# Reading a nanobody interface, one mutation at a time

Our target is the mercuric transport protein periplasmic component from Candidatus Thioglobus sp., or possibly one domain of it. Our binder is a nanobody, a single antibody domain that meets its target mainly through three loops, CDR1, CDR2 and CDR3. Residues are numbered sequentially along each chain, not by an antibody scheme.

Target sequence: MLCMMLLVGGSAVALEKLKMVSLAVPTMNCAMCPITVSKSLMNIPGVQIVDAQLEEGIVQVSFNDQVTGIDAMTYATKMAGYPSYLIKE

Starting binder sequence: QVQLQESGGGLVQAGGSLRLSCKASGITISNYLMTWYRQAPGKERELVALISTSGKAYTVDSVKGRFTISRDNVQNTVYLEMNNLKPEDTAVYYCNAVRPGYGLDYWGQGTQVTVSS

Predicted starting complex, target first:
Amino acid sequence: MLCMMLLVGGSAVALEKLKMVSLAVPTMNCAMCPITVSKSLMNIPGVQIVDAQLEEGIVQVSFNDQVTGIDAMTYATKMAGYPSYLIKE
Amino acid sequence: QVQLQESGGGLVQAGGSLRLSCKASGITISNYLMTWYRQAPGKERELVALISTSGKAYTVDSVKGRFTISRDNVQNTVYLEMNNLKPEDTAVYYCNAVRPGYGLDYWGQGTQVTVSS
Repeated sequence: MLCMMLLVGGSAVALEKLKMVSLAVPTMNCAMCPITVSKSLMNIPGVQIVDAQLEEGIVQVSFNDQVTGIDAMTYATKMAGYPSYLIKE
Repeated sequence: QVQLQESGGGLVQAGGSLRLSCKASGITISNYLMTWYRQAPGKERELVALISTSGKAYTVDSVKGRFTISRDNVQNTVYLEMNNLKPEDTAVYYCNAVRPGYGLDYWGQGTQVTVSS
């Protein structure tokens, strides 16, 4: 349920601009590692959804590319102790 | 005891190809996140490609379309096929195995790849 889905005054436009990327975080080898990585990303203004997949070694990030970008995300995970890399299939 | 043994490195001219192998013993690679890293002199070690426990393969943008990671669970070996090699690909290439959730992390000794212009 999107509480900001009242399509008045352009509010819905911002929700349509979310982008999704995958970051490799191969150092996530412990049970708590995905939590630390997720918190480091959720602290970034513009990051909306973080799905850290321990078994796959990746984290998927949905974000507003008008507010933040890949460099902020990889910096945040690196400073949390988990260097990350933008990856493509 | 666990060992990751890289092979297949060497000297190649720009535009050439190499296939790196990482033969594992003491572990079953299908349970591990398998990753290729590289390190050029004076630079930090960086990820090149990974293949997840589900078998899904990923590469960094700088090698996409040129490098392919794959694995053979029967031979317990991971490969990195490197095509259209460039001088900036010159580095020691390392194989890494991580068992998600178990805190297990293993490294090979590395294999040198040198790309001449």

How does the starting design sit? In the model, CDR3 lies along the target's Asn29: the binder's Gly101, Tyr102 and Gly103 all form backbone-to-backbone hydrogen bonds with it. Val98 packs against Asn29 too, and Pro100 rests on the target's Leu54 and Glu55. CDR2 covers an acidic patch, where the binder's Ser52 and Ser54 hydrogen-bond to the target's Glu56 and Lys56 forms a salt bridge with the target's Glu89. Tyr58 packs on the target's Ile58, Ile87 and Glu89. At the edges, the binder's Glu44 pairs with the target's Lys78, and Asp61 with Lys88.

All of this is computed: structures come from modelling, binding is judged in silico by how favorably a model rates the interface, and nothing has been measured. Each design changes the best one so far, which we call the parent.

## Thr53Tyr, Ser54His and Gly101Val

How does combining Thr53Tyr and Ser54His in CDR2 with Gly101Val in CDR3 change affinity for the target?

Prediction: it probably lowers it, by a large margin. The parent stays as it was.

In the parent, Thr53 hydrogen-bonds to the backbone of the target's Glu55, Ser54 to Glu56, and Gly101 to Asn29 through its own backbone. With the mutations, the model settles on no reliable placement, so there are no new contacts to read. All three new side chains are bulkier, which may be the trouble, but the trio cannot tell us which one matters.

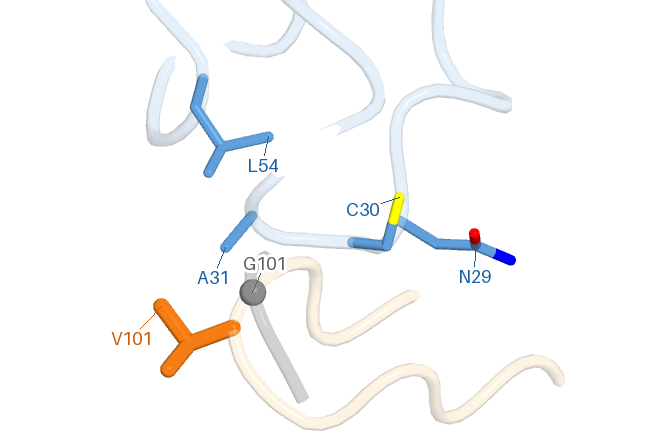
Close-up of Gly101Val near the target's Asn29, Cys30, Ala31 and Leu54, with the old side chain gray, the new one orange and the target's residues blue. In every panel, a dashed line is a polar contact in that particular model; the description keeps to bonds found in a majority of the models.

## Tyr58Arg

What is the expected affinity change for the Tyr58Arg variant, altered in CDR2?

Prediction: a large increase. Arg58 is carried forward in the new parent.

Tyr58 packed on the target's Ile58, Ile87 and Glu89. Arg58 keeps those contacts and adds salt bridges with the target's Glu56 and Glu89. Two hydrogen bonds disappear nearby, from the binder's Thr53 to the backbone of Glu55 and from Lys64 to the backbone of Glu89. The likely reason for the gain is charge: a positive side chain suits a spot between two acidic ones.

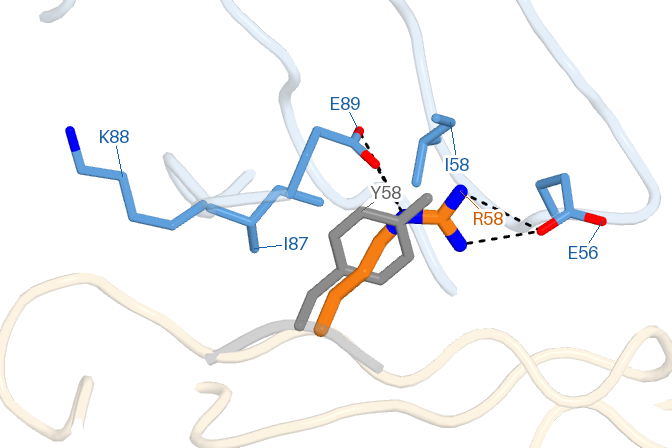
Close-up of Tyr58Arg with the target's Glu56, Ile58, Ile87, Lys88 and Glu89.

## Leu50Val, Gly101Ser and Leu104Phe

Would one anticipate the variant with Leu50Val in CDR2, plus Gly101Ser and Leu104Phe in CDR3, to bind the target less well than the parent?

Prediction: yes, much weaker binding is anticipated. The parent is kept.

Leu50 packs on the target's Ala24, and the shorter Val50 holds no steady contact. Ser101 keeps the backbone hydrogen bond with Asn29, while residue 104 only grazes Asn29 before and after. Elsewhere, Leu33 gains packing on the target's Gly57 and Thr53 regains its bond to the Glu55 backbone. Lost nonpolar contact at position 50 may contribute, but the drop is larger than these contacts explain, and the three mutations are not separated.

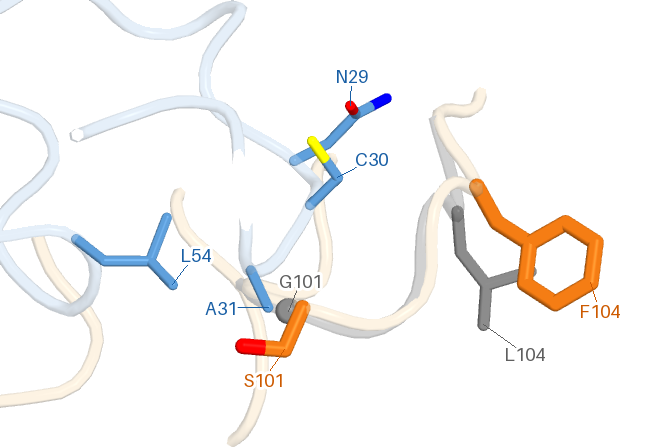
Close-up of Gly101Ser and Leu104Phe with the target's Asn29, Cys30, Ala31 and Leu54.

## Leu104Thr

Sort Leu104Thr, a single CDR3 mutation, into one of three bins: stronger binder, weaker binder, or no change.

Prediction: no change. The parent keeps Leu104.

Leucine is nonpolar and threonine is polar, yet each only grazes the target's Asn29. A side chain with so little contact probably has little say in binding, whatever its polarity.

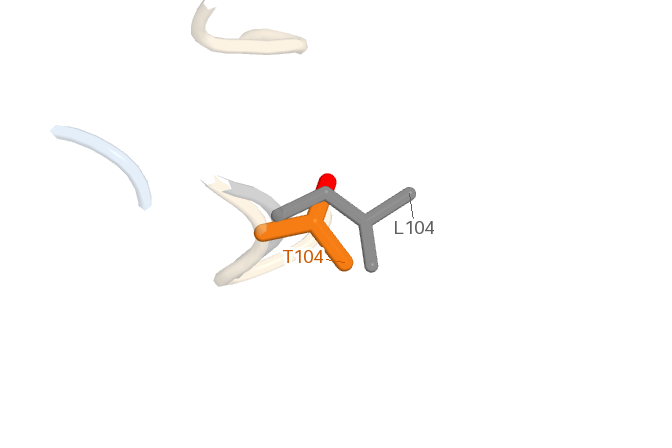
Close-up of Leu104Thr, where no target residue is close enough to be drawn.

## Ser52Thr

Give a verdict on Ser52Thr in CDR2: tighter, looser, or same binding?

Prediction: much looser. Ser52 stays in the parent.

Ser52 both hydrogen-bonds to and packs on the target's Glu56. Thr52 still packs there, but the hydrogen bond is gone. So are two neighboring contacts, Leu50 on Ala24 and the hydrogen bond from Ser54 to Glu56. Threonine also carries a hydroxyl, so polarity alone is a poor explanation; its extra bulk is the likelier culprit.

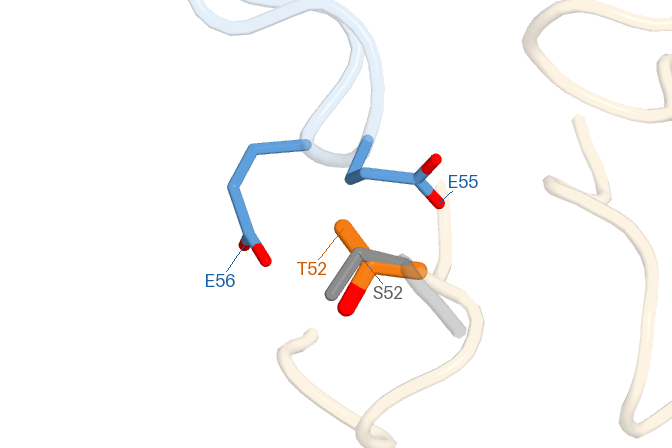
Close-up of Ser52Thr with the target's Glu55 and Glu56.

## Thr59Glu, Val98Ile and Leu104Ile

Tell me whether the variant combining Thr59Glu, at the end of CDR2, with Val98Ile and Leu104Ile in CDR3 gains or loses affinity for the target.

Prediction: it gains affinity. All three mutations enter the new parent.

Val98 packed on the target's Asn29; Ile98 reaches Pro26 as well, plausibly because it is a slightly larger nonpolar side chain. At 59, a backbone hydrogen bond with the target's Lys88 is lost, and Glu59 merely brushes Ile87. Ile104 stays at the margin near Asn29. Around them, Leu50 now packs on Gly57, and Asp61 packs on Leu86 and bonds to it backbone to backbone, while Leu33 leaves Pro26 and Lys64 leaves Lys88. The gain belongs to the set, not to any one member.

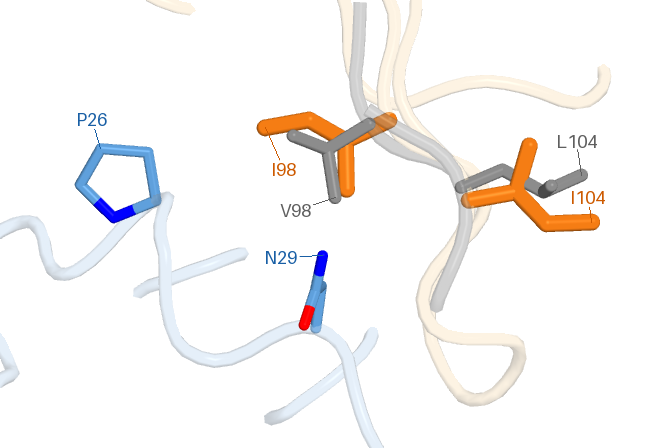
Close-up of Val98Ile and Leu104Ile with the target's Pro26 and Asn29.

## Ser52Thr, Pro100Thr and Gly101Leu

How does joining Ser52Thr in CDR2 to Pro100Thr and Gly101Leu in CDR3 change affinity for the target?

Prediction: it probably lowers it a great deal. The parent is unchanged.

The parent has Ser52 bonded to the target's Glu56, Pro100 packed on Leu54 and Glu55, and Gly101 tied by its backbone to Asn29. The variant gives no dependable pose, so none of these can be followed. Ser52Thr was already predicted to be costly by itself, which may account for part of the fall; the shares of the other two stay unknown.

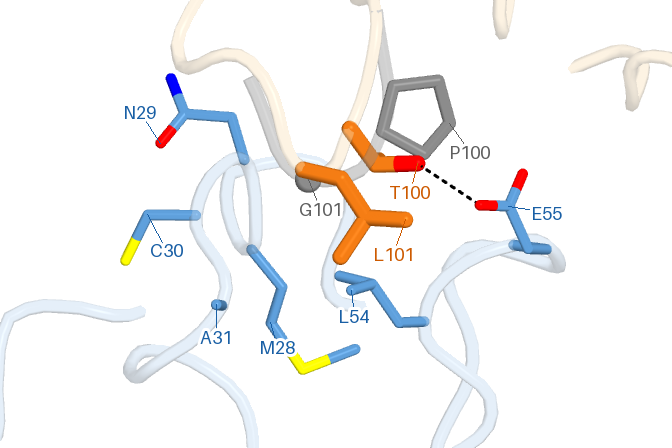
Close-up of Pro100Thr and Gly101Leu with the target's Met28, Asn29, Cys30, Ala31, Leu54 and Glu55.

## Ser52Phe

What is the expected affinity change for the Ser52Phe variant?

Prediction: a large decrease. Ser52 remains.

Here the small serine that bonds to the target's Glu56 becomes a large aromatic residue, and the model no longer finds a trustworthy arrangement. Phenylalanine cannot form that side-chain hydrogen bond and is far bulkier, and either fact could explain the loss.

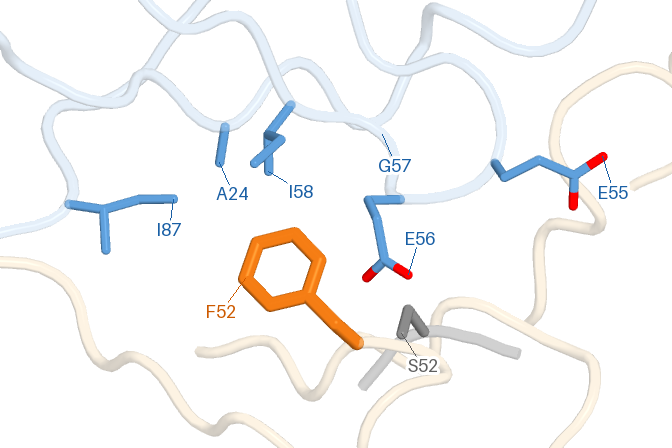
Close-up of Ser52Phe with the target's Ala24, Glu55, Glu56, Gly57, Ile58 and Ile87.

## Pro100Met

Would one anticipate the Pro100Met variant, changed in CDR3, to bind the target less well than the parent?

Prediction: no; one would anticipate better binding. Met100 joins the parent.

Pro100 packed on the target's Leu54 and Glu55. Met100 stays on Leu54 but trades Glu55 for Asn29. Nearby, Leu33 picks up packing on the target's Glu56, and the binder's Glu46 on Tyr85. Methionine is nonpolar and more flexible than proline, which probably helps it settle against Leu54.

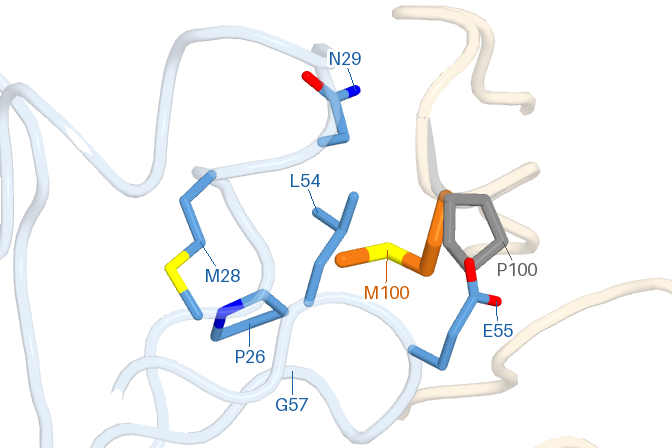
Close-up of Pro100Met with the target's Pro26, Met28, Asn29, Leu54, Glu55 and Gly57.

## Lys56Glu

Sort Lys56Glu, a charge reversal in CDR2, into one of three bins: stronger binder, weaker binder, or no change.

Prediction: weaker binder. The parent keeps Lys56.

By now Lys56 only skims the target's Glu56 and Glu89. The binder's new Glu56 skims just the target's Glu56, and Arg58 loses its salt bridge with Glu89. Glu46 also comes off Tyr85. Putting negative charge beside the target's acidic residues likely causes repulsion.

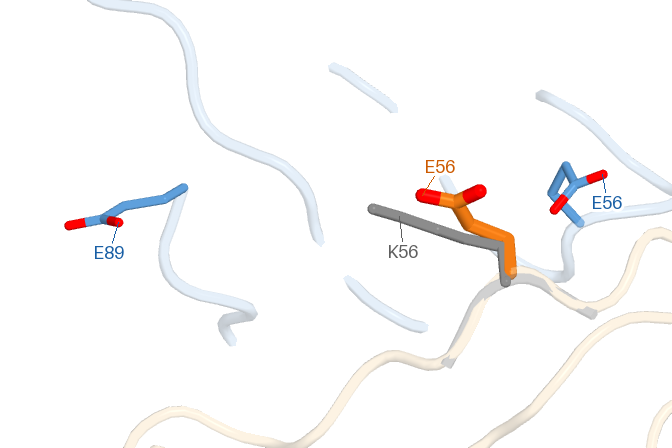
Close-up of Lys56Glu with the target's Glu56 and Glu89.

## Leu50Met

Give a verdict on Leu50Met in CDR2: tighter, looser, or same binding?

Prediction: about the same. Leu50 stays.

Leu50 packs on the target's Ala24 and Gly57. Met50 does too, and adds Pro26. One nonpolar side chain replaces another of similar size, so a near-tie is unsurprising, although the extra contact brings no visible benefit.

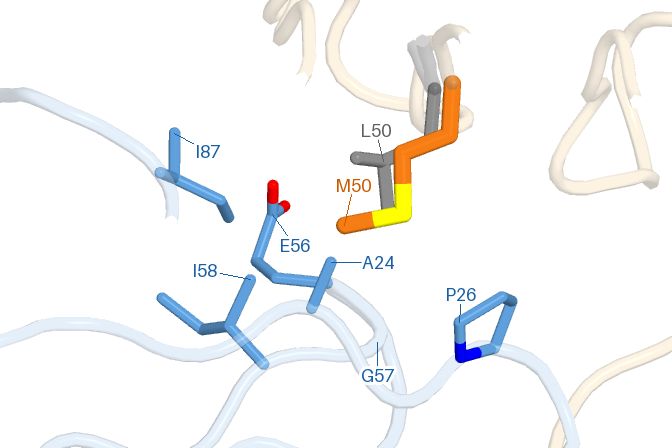
Close-up of Leu50Met with the target's Ala24, Pro26, Glu56, Gly57, Ile58 and Ile87.

## Ser54Tyr, Ile98Asn and Gly101Leu

Tell me whether the variant carrying Ser54Tyr in CDR2, with Ile98Asn and Gly101Leu in CDR3, gains or loses affinity for the target.

Prediction: it loses affinity, and heavily. The parent stands.

Tyr54 swaps the hydrogen bond with the target's Glu56 for contact and a hydrogen bond with Glu55. Asn98 still packs on Asn29 and bonds to the backbone of Pro26, but no longer packs on Pro26. Leu101 keeps its backbone bond to Asn29 and adds packing on Ala31 and Leu54. Leu33 moves from Glu56 to Pro26, and Met100 gains Met28. On contacts alone this looks respectable, so they do not explain the fall, and no single mutation can be blamed.

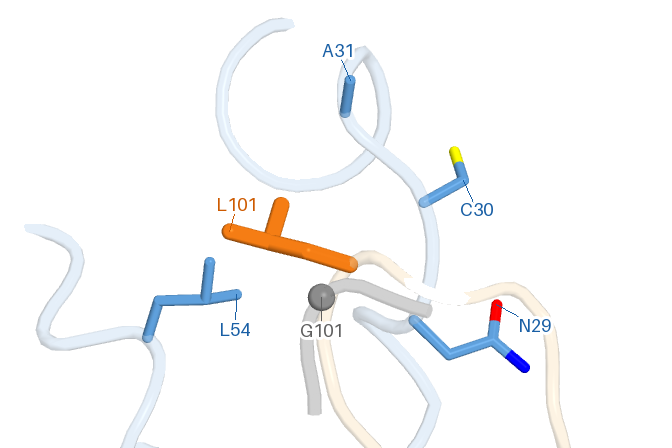
Close-up of Gly101Leu with the target's Asn29, Cys30, Ala31 and Leu54.

## Leu50Gln, Gly101Arg and Gly103Tyr

How does the set of Leu50Gln in CDR2 with Gly101Arg and Gly103Tyr in CDR3 change affinity for the target?

Prediction: it probably lowers it sharply. The parent is retained.

Leu50 packs on the target's Ala24 and Gly57, while Gly101 and Gly103 each hold a backbone hydrogen bond with Asn29. The variant's placement is too uncertain to show what becomes of them. Two glycines gaining large side chains could crowd this close contact, but the polar Gln50 may matter as well.

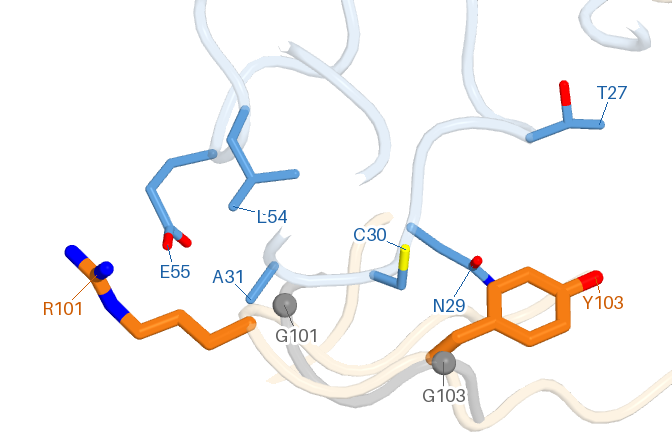
Close-up of Gly101Arg and Gly103Tyr, with the variant laid onto the earlier design's pose, near the target's Thr27, Asn29, Cys30, Ala31, Leu54 and Glu55.

## Gly101Asp

What is the expected affinity change for the Gly101Asp variant?

Prediction: a decrease. Gly101 stays in the parent.

This time position 101 changes alone. The backbone hydrogen bond with the target's Asn29 vanishes, leaving Asp101 in light touch with Asn29, Leu54 and Glu55. Glu46 also loses Tyr85. A negative charge near the target's Glu55 is probably unwelcome.

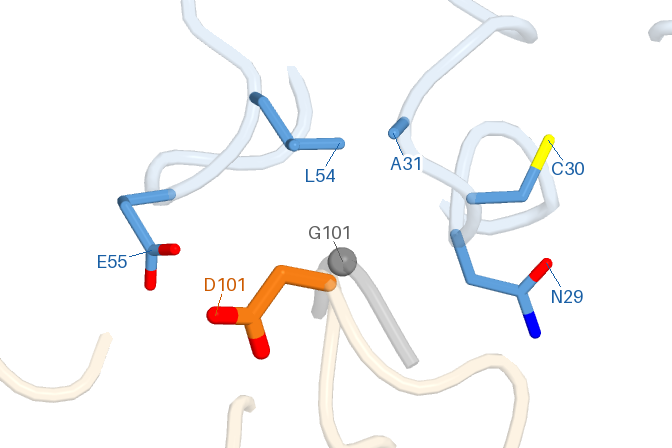
Close-up of Gly101Asp with the target's Asn29, Cys30, Ala31, Leu54 and Glu55.

## Arg99Leu

Would one anticipate the Arg99Leu variant, changed in CDR3, to bind the target less well than the parent?

Prediction: no, comparable binding is anticipated. Arg99 is kept.

Both side chains only glance against the target's Asn29. Gly101 gains a backbone hydrogen bond with Ala31, without a visible payoff. Losing a positive charge probably matters little where the side chain makes so little contact.

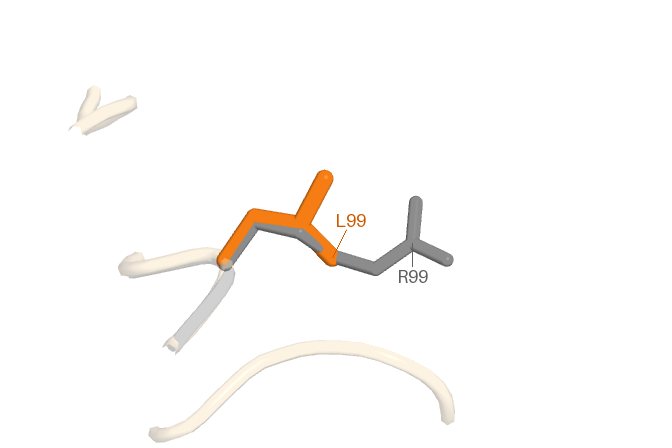
Close-up of Arg99Leu, where no target residue is close enough to be drawn.

## Ile98Arg

Sort Ile98Arg, in CDR3, into one of three bins: stronger binder, weaker binder, or no change.

Prediction: weaker binder, by a wide margin. Ile98 stays.

Arg98 still packs on the target's Pro26 and Asn29, and adds Thr27 and a hydrogen bond to the backbone of Pro26. Meanwhile Leu33 shifts from Glu56 to Pro26, Met100 gains Met28, and Glu46 loses Tyr85. Placing a charge where a nonpolar side chain sat is a plausible cost, though the contact list alone does not account for so large a drop.

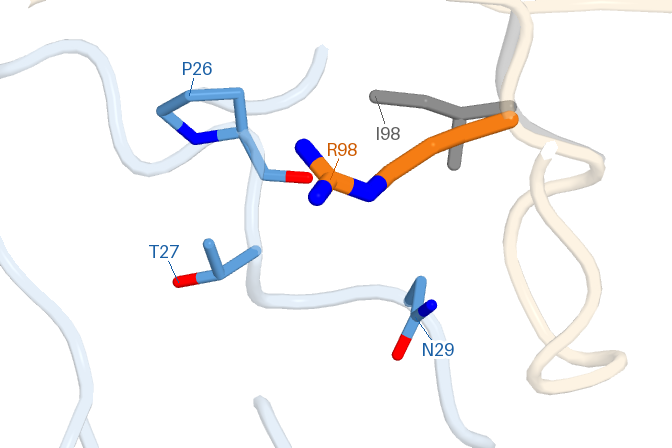
Close-up of Ile98Arg with the target's Pro26, Thr27 and Asn29.

## The final design

The overall best design carries Tyr58Arg, Thr59Glu, Val98Ile, Pro100Met and Leu104Ile, and is predicted to bind far better than the starting design.

Final binder sequence: QVQLQESGGGLVQAGGSLRLSCKASGITISNYLMTWYRQAPGKERELVALISTSGKAREVDSVKGRFTISRDNVQNTVYLEMNNLKPEDTAVYYCNAIRMGYGIDYWGQGTQVTVSS

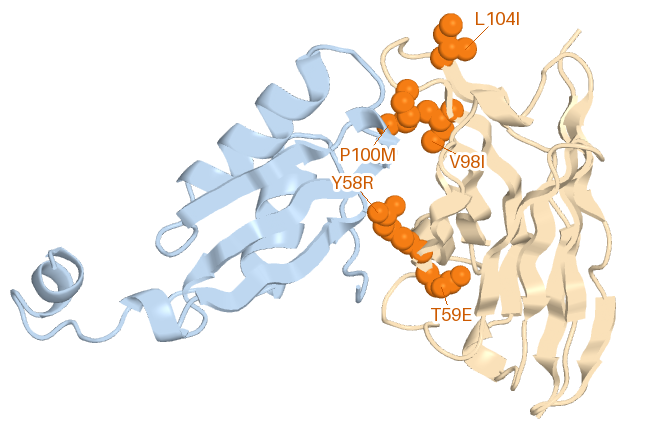
The whole final complex, with the target pale blue, the binder pale orange and the side chains that differ from the start shown as orange spheres.

## What this target wants from a binder

What do the predictions favor? First, positive charge facing the target's Glu56 and Glu89. Arginine at binder position 58 gives the clearest single gain, and an acidic residue at 56 is expected to hurt.

Next to it, position 52 favors a small serine that can hydrogen-bond to the target's Glu56; threonine and phenylalanine each fail alone. Serine at 54 makes a similar bond, but its replacements were tried only in company, so its own importance is less certain.

Near the target's Pro26, Asn29 and Leu54, nonpolar side chains look best. Methionine at 100 improves on proline by itself. Isoleucine at 98 arrived with two other mutations, so its edge over valine is unproven, but arginine there is predicted to be very costly. At 50, leucine and methionine serve equally; valine and glutamine appeared only in failing combinations.

Keep glycine at 101, where the backbone meets Asn29. Aspartate alone weakens predicted binding, and every combination that replaced this glycine fared badly, though those cannot isolate its role. Glycine at 103 makes a similar contact and was tested only within a set.

Positions 99 and 104 seem forgiving, since single changes there made little predicted difference. The broader caution is that more contacts did not always mean better predicted binding: the kind of side chain, and what its neighbors do, count too.